The starting design is an 88-residue minibinder that lays two helices across several β-strands and an adjoining loop of its target, the medium/long-chain acyl-CoA thioesterase YigI from Actinomycetes. All structures described here are predicted, and every judgement of binding is computed from them rather than measured.

Target sequence: MSPRARKPWGEAPPPDPHVWNTLGYRGVEQADGRAVLEWDATPEYCFHAPSGPIVHGGMVAALLDTAMGGACWTLMAEDEDFLTADLRTEFHRSARPGTLRAEGRVVQRNRRVVFCAAELYQDGELVASARCTQIVRSAL

Starting binder sequence: SAEKIENKRYVSELAQLIATFKAKAEQNAARGGSEEELRDLVDIYIDAVDAAVDLARKRLPGDPEAEALIRRLLREKAEVIRRFLPGQ

This is the structural model for those sequences.
């Protein structure tokens, strides 16, 4: 195999995607099939509940999806990109305003098929988890 | 175990996705779509089958449901190759 080299993280990392900047995600770690993101959720991303504001499930899913994408990106060659073919999110606990930590990883890669998983934590408690399948394609 | 249950979910979800790629290849062929698009859909389907078989073998060794799924997927893959990639 003669894959085109992609610059390692830390030497010339790619620019953050616009959605990361728009939502205010902070990259904590991104290497070796793993990505960790943090996000300070504010009430404007929540819906109302009698117990107080709860972060919208779509925002939870977006953060998990981003963590899995970040993990997958670390394994892409210079001429490779990928698109998500499916995304499944399981909600375990309500997320509230405050810091959320998403930990994404590549579970396995077989040629152009990459399986990823992620977990979302708040105050050390698991609040959600996700799985997805990424399809690798030529970036050109 | 919790890990085994999670691995069964991964395999099951991938089997559902495999069916989707197969259906897209069939639809492409039925409507007279481009040969390049058909080849790409079939190649992705094959990669997905191979990934699911590899995952099941590595993470669910000896599981009767996983073994049955592997046999079914490999039989189906052979039919798809015969149907859409003649000469292989």
């Amino acid at each position: 195999m003669s894959p085109r080299a992609r610059k390692p993280w830390g030497e010339a990392p790619p620019p953050d995607p616009h959605v990361w900047n728009t939502l205010g995600y902070r990259g904590v770690e991104q290497a070796d099939g793993r990505a960790v993101l943090e996000w300070d959720a504010t009430p404007e991303y929540c819906f109302h509940a009698p117990s107080g504001p709860i972060v919208h499930g779509g925002m939870v899913a977006a953060l998990l999806d981003t963590a899995m994408g970040g993990a997958c990106w670390t394994l892409m060659a210079e001429d490779e990109d990928f698109l998500t073919a499916d995304l499944r999110t399981e909600f375990h606990r309500s997320a509230r305003p405050g810091t959320l930590r998403a930990e994404g990883r590549v579970v396995q890669r077989n040629r152009r098929v990459v399986f990823c998983a992620a977990e979302l934590y708040q105050d050390g408690e698991l609040v959600a988890s996700a799985r997805c399948t990424q399809i690798v394609r030529s970036a050109l | 175990s919790a890990e085994k249950i999670e691995n069964k979910r991964y395999v099951s979800e991938l089997a559902q996705l495999i069916a989707t790629f197969k259906a897209k290849a069939e639809q492409n062929a039925a409507r007279g779509g481009s040969e390049e698009e058909l080849r790409d859909l079939v190649d992705i389907y094959i990669d997905a089958v191979d990934a699911a078989v590899d995952l099941a073998r590595k993470r669910l060794p000896g599981d009767p449901e996983a073994e049955a799924l592997i046999r079914r997927l490999l039989r189906e893959k052979a039919e798809v190759i015969r149907r859409f990639l003649p000469g292989q």

On the binder's first helix, Y10, L14, L17 and F21 cover a largely nonpolar stretch of the target that includes V107, F115, T133 and I135. Beside them, R9, E13 and Q16 make polar contacts with target E90, R131 and R88, respectively. On the second helix, D40, D47 and D50 pair with arginines of the target loop, R111 and R112, while I44, A51, D54 and L55 meet the loop and nearby strands. Throughout, the residues named with numbers of 85 and above belong to the target.

The first round makes the swap I44→F, and predicted binding trails that of the starting design. Binder I44 rests against target R112 and I135, whereas the phenylalanine variant cannot be placed reliably on the target. A rigid ring may be too bulky for this spot. Isoleucine stays.

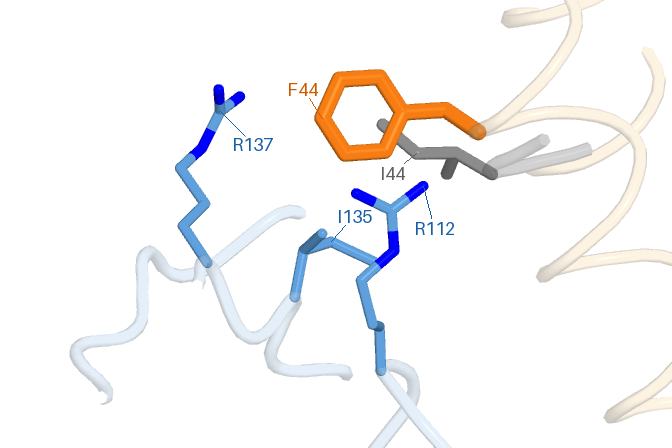
The I44→F swap, with the old side chain in gray, the new one in orange and target R112, I135 and R137 in blue. Only one of the repeated predictions is pictured each time, with dashes for its possible hydrogen bonds; the text follows the consensus of the predictions, so the two can differ.

For D43→G, the model indicates essentially unaltered binding. Binder D43 only grazes target R112 at this stage, and glycine makes a backbone hydrogen bond to the same residue. The acidic side chain seems to contribute little in this pose, but removing it brings no advantage, and the swap is not kept.

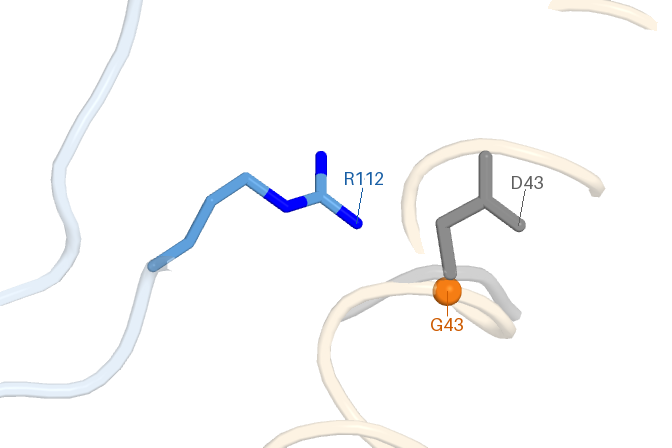
The D43→G swap beside target R112.

With I44→W and D54→T together, affinity is estimated to be lower than that of the best design so far. The original residues supply packing against target R112 and I135 and a hydrogen bond to N110, and the variant has no dependable pose. Crowding by tryptophan would agree with the phenylalanine result, although the effect of threonine cannot be separated. Both swaps are dropped.

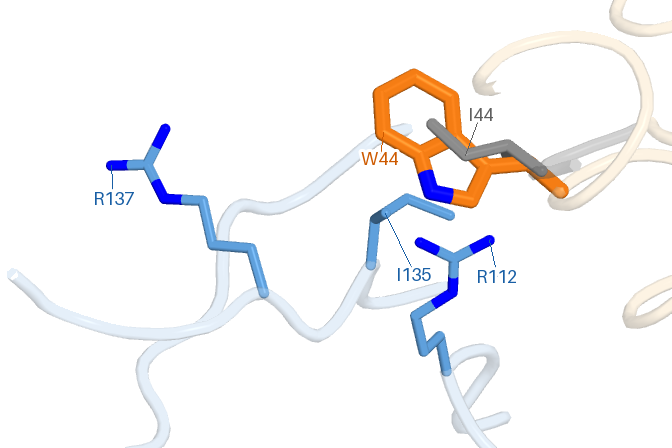
The I44→W swap among target R112, I135 and R137.

The pair L14→Y and A51→Y is predicted to leave the binder about as able to bind as before. Y14 lies against target F115, as leucine did. Y51 gives up alanine's backbone hydrogen bond to Q108 and its contacts with N110 and V113, settling against V107, Q108 and F115. Elsewhere, binder D47 gains contact with N110 but loses its salt bridge to R111. Gains and losses may cancel, and neither tyrosine is carried forward.

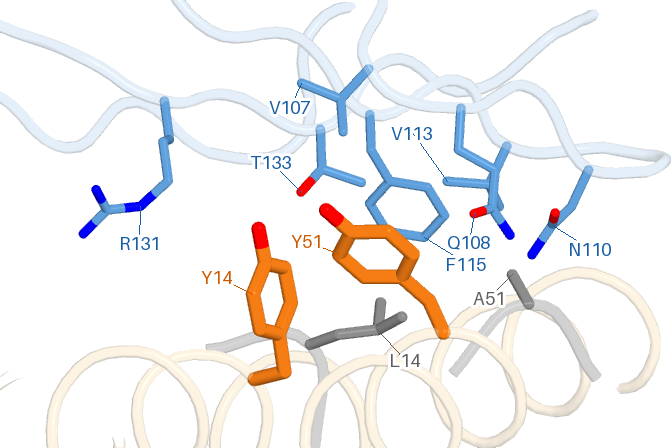
The A51→Y and L14→Y swaps, with target residues including V107, Q108, N110, V113 and F115.

Carrying L55→M, the modelled complex appears more stable than that of the best design so far. Methionine touches the same target residues as leucine, Q108 and F115. The differences lie around F115, which gains contact with binder Y10 and E13 and loses it with A51. The flexible, unbranched side chain may let the first helix settle more closely on that ring. M55 is adopted.

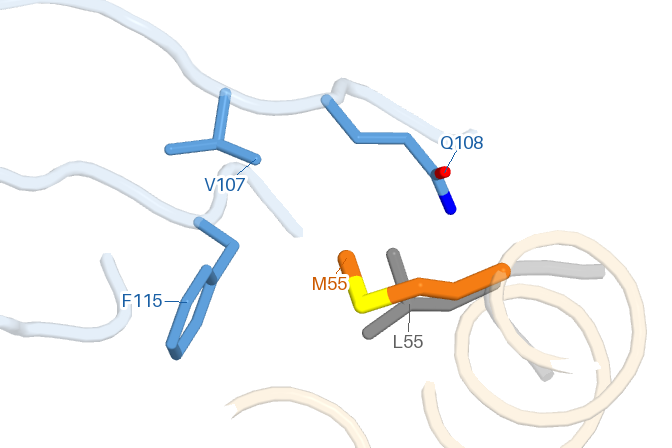
The L55→M swap against target V107, Q108 and F115.

In the presence of D47→W, predicted binding is greatly diminished. Binder D47 lies against target R111 and forms a salt bridge with it, and with tryptophan no convincing arrangement of the complex emerges. The swap removes a complementary charge and pushes a large ring toward the loop, either of which could be responsible. Aspartate is retained.

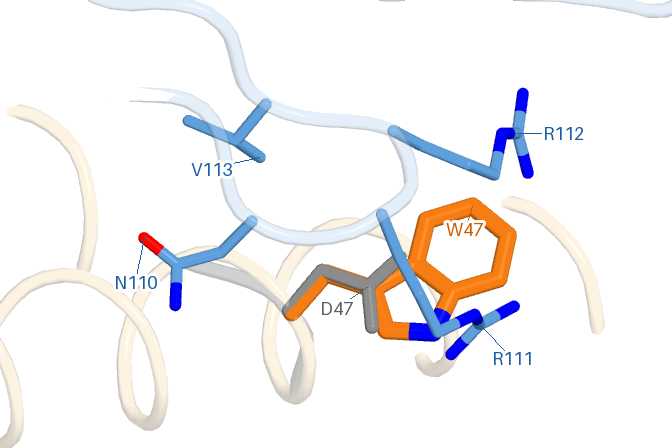
The D47→W variant laid onto the earlier design's pose, with target N110, R111, R112 and V113.

Computed binding by the D54→S variant far surpasses that of the best design so far. Binder D54, which by now hydrogen-bonds to target Q108, gives way to a serine that hardly reaches it, so the local contact does not explain the gain. Farther off, binder D47 acquires hydrogen bonds to N110 and the R111 backbone, and L17 meets V113, while the R9 salt bridge to E90 is lost. A smaller, neutral residue perhaps allows the second helix to seat better against the loop. S54 joins M55 in the design.

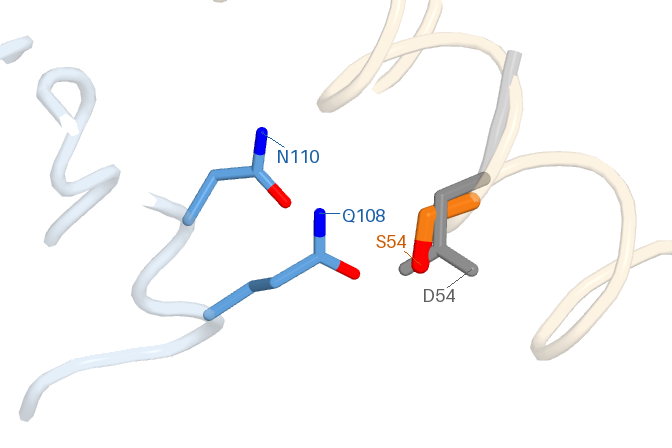
The D54→S swap near target Q108 and N110.

For D43→E, the model reports severely impaired binding. In the current pose, binder D43 forms salt bridges with both R111 and R112 of the target, whereas glutamate only brushes R112. The charge is the same, so the extra methylene probably carries the carboxylate out of position. Glycine was tolerated here before these bridges had formed, which suggests that a residue's importance can shift with changes elsewhere. D43 remains.

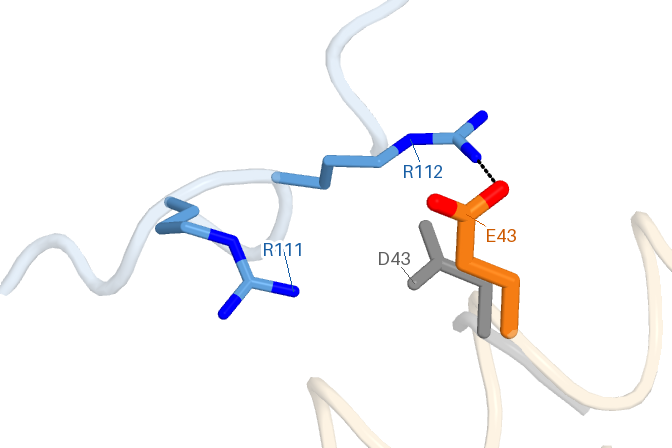
The D43→E swap beside target R111 and R112.

The affinity of the D47→S variant is estimated to be much lower than that of the best design so far. Binder D47 now nestles into the target loop, hydrogen-bonding to N110 and to the backbone of R111, R112 and V113 while pairing with the charge of R111. Serine keeps only the packing and backbone hydrogen bond at R112. A short, neutral hydroxyl apparently cannot replace a carboxylate that accepts hydrogen bonds from several directions. The swap is rejected.

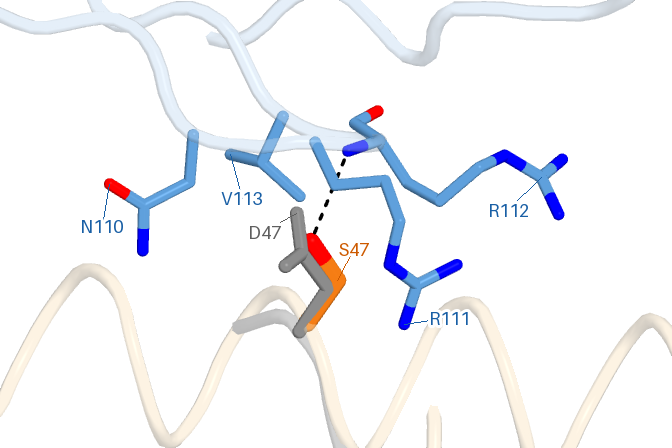
The D47→S swap at target N110, R111, R112 and V113.

Combining E6→Y with D47→V is expected to leave the binder far less able to bind. Tyrosine removes the charge that paired binder E6 with target R105, and valine has no polar group to offer the loop. The resulting pose is too uncertain to interpret. Given the other swaps at position 47, losing that aspartate could suffice, but the role of Y6 is unresolved. Neither is kept.

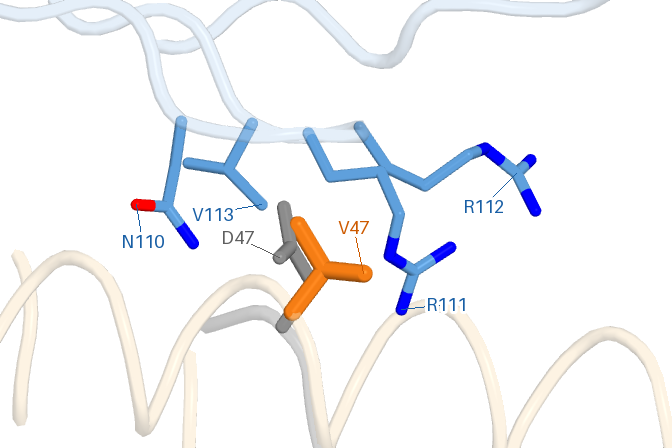
The D47→V swap laid onto the earlier design's pose, with target N110, R111, R112 and V113.

With R9→L and E13→D, the predicted complex appears more stable than that of the best design so far. Leucine preserves contact with target R131 without setting a positive charge beside it. The shorter aspartate keeps the salt bridges to R88 and R131 and the contact with F115, but no longer sits near the acidic E90. Binder M55 also reaches V107, while F21 leaves I135. Each swap plausibly relieves a repulsion, though neither can be credited alone. Both are carried forward.

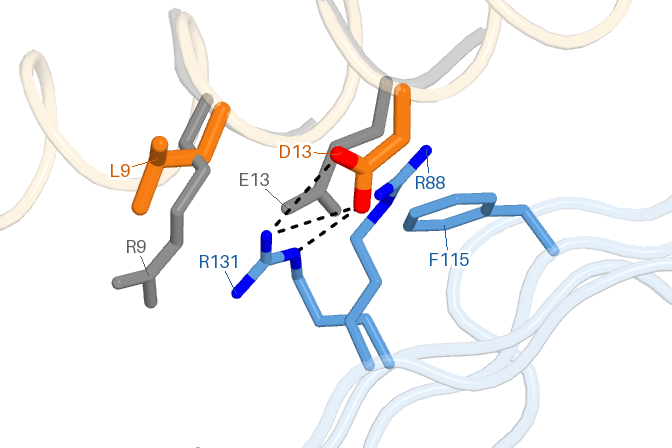
The E13→D and R9→L swaps among target R88, F115 and R131.

In the presence of Q16→D, modelled binding appears largely unaffected. A hydrogen bond to target R88 becomes a salt bridge, and binder F21 regains I135, but D47 loses its hold on N110. The new ion pair may add little because D13 already engages R88, or the loss at the loop may offset it. Glutamine stays.

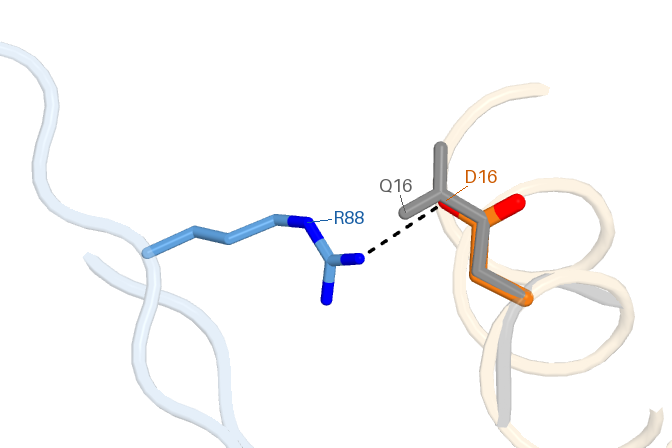
The Q16→D swap next to target R88.

Predicted binding by the A51→E variant falls far behind that of the best design so far. Binder A51 sits close against target N110 and V113 and makes a backbone hydrogen bond to Q108, and the glutamate variant finds no reliable placement. Tyrosine was accommodated here in an earlier double swap, so size alone is a doubtful explanation. The cost of burying a charge near V113 seems more likely. Alanine is retained.

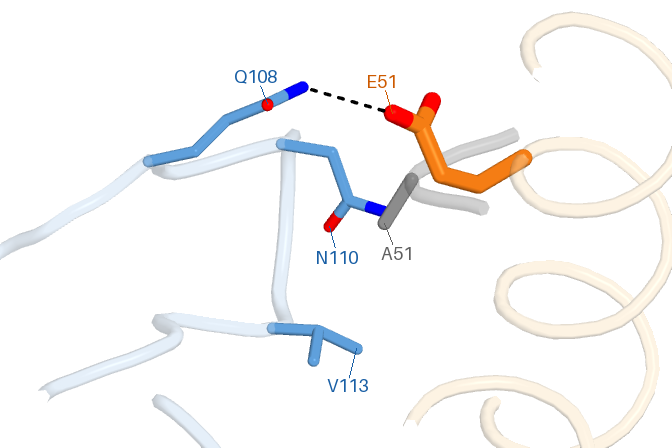
The A51→E swap facing target Q108, N110 and V113.

The model output for M55→Q points to strongly impaired binding. Methionine lies across target V107, Q108 and F115, with a backbone hydrogen bond to Q108, while glutamine makes only a glancing contact with Q108. Hydrogen bonds from binder Y10 to R105 and from A51 to Q108 also disappear. Since the two side chains are similar in length, the polar amide probably suits this patch less well than a nonpolar thioether. M55 is kept.

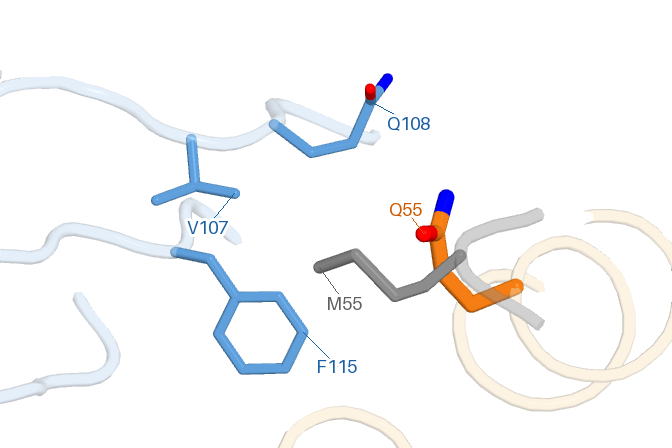
The M55→Q swap against target V107, Q108 and F115.

For L9→S with D13→N, estimated affinity is far below that of the best design so far. Serine exchanges packing on target R131 for a hydrogen bond. Asparagine resembles aspartate in shape but loses the salt bridges to R88 and R131, merely skimming them and D86. Binder E6 also parts from R105. The missing charge at position 13 is a likely cause, although serine may contribute, and both swaps are discarded.

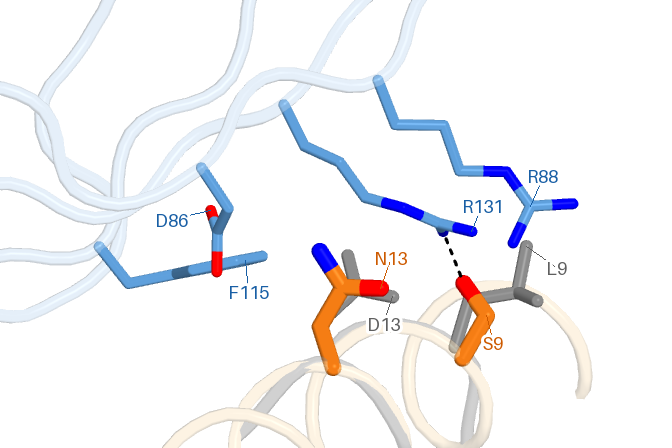
The D13→N and L9→S swaps among target D86, R88, F115 and R131.

D43→Y is predicted to leave the binder much less able to bind. Tyrosine scarcely meets target R112, where aspartate bridged both R111 and R112. Binder D47 picks up a salt bridge to R112 but lets go of N110, and new packing by Y10 and F21 does not appear to compensate. As with glutamate, the result suggests that this pose depends on a short acid at position 43. The swap is not adopted.

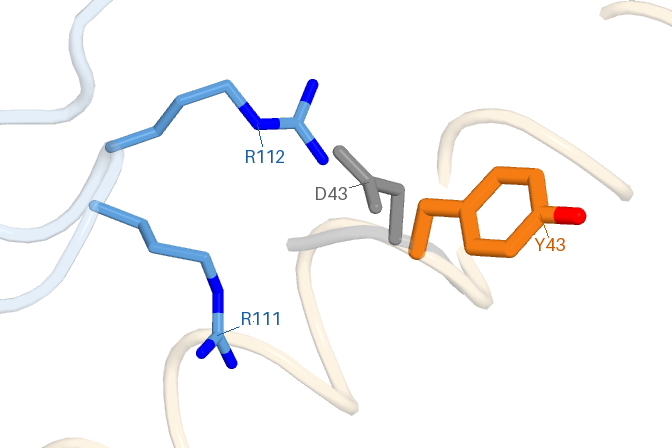
The D43→Y swap beside target R111 and R112.

Carrying D13→L, the computed complex appears far less stable than that of the best design so far. Binder D13 touches target F115 and pairs with R88 and R131, and the leucine variant yields no trustworthy pose. Leucine could in principle suit the phenyl ring, but it offers no countercharge to the arginines, which supports the inference that an acid matters here. D13 stays.

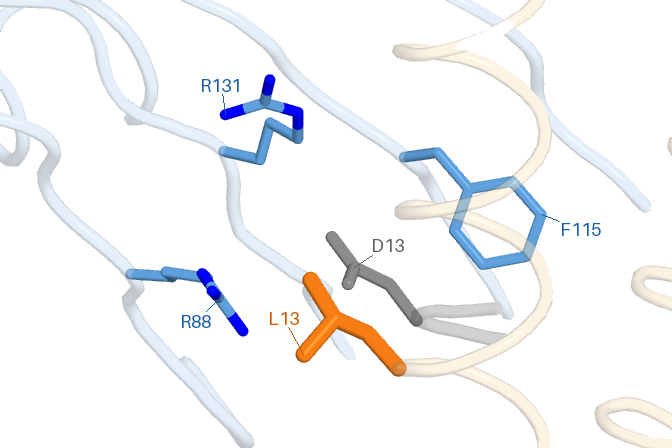
The D13→L swap among target R88, F115 and R131.

The best design overall carries R9→L, E13→D, D54→S and L55→M. It is predicted to bind far better than the starting design, and its interface is modelled with confidence.

Final binder sequence: SAEKIENKLYVSDLAQLIATFKAKAEQNAARGGSEEELRDLVDIYIDAVDAAVSMARKRLPGDPEAEALIRRLLREKAEVIRRFLPGQ

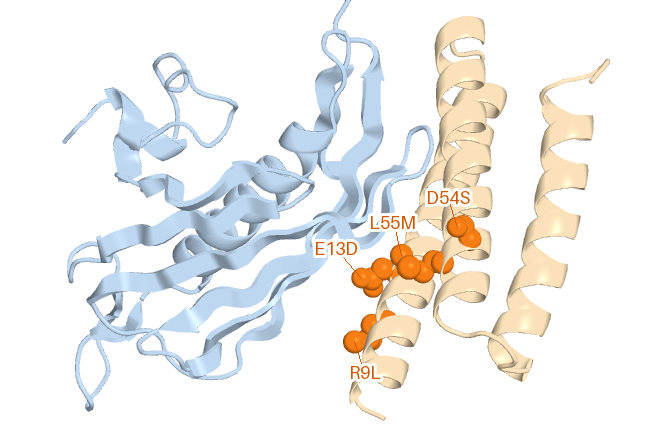
The whole final complex, with the target in pale blue, the binder in pale orange and the side chains that differ from the start as orange spheres.

Against this face of YigI, the predictions favor a binder that places short acids at two arginine-rich sites and covers the nonpolar surface between them. Aspartate at binder position 47 engages both side chains and backbone of the target loop, supported by D43 at R111 and R112. At the other site, an acid at position 13 pairs with R88 and R131, and fares best as aspartate alongside leucine at position 9. Between these sites, Y10, L14, L17 and a flexible, nonpolar M55 cover target V107, V113 and F115. Isoleucine suits position 44, alanine suffices at 51, and a small, neutral serine is preferred to aspartate at 54.

The predictions argue against aromatic bulk at 44, an acid at 51, a polar amide at 55 and loss of the carboxylate at 13 or 47. Once D43 bridges the loop arginines, even lengthening it to glutamate is costly. An extra acid at 16 brings no clear gain, so the placement of negative charge appears to count for more than its amount.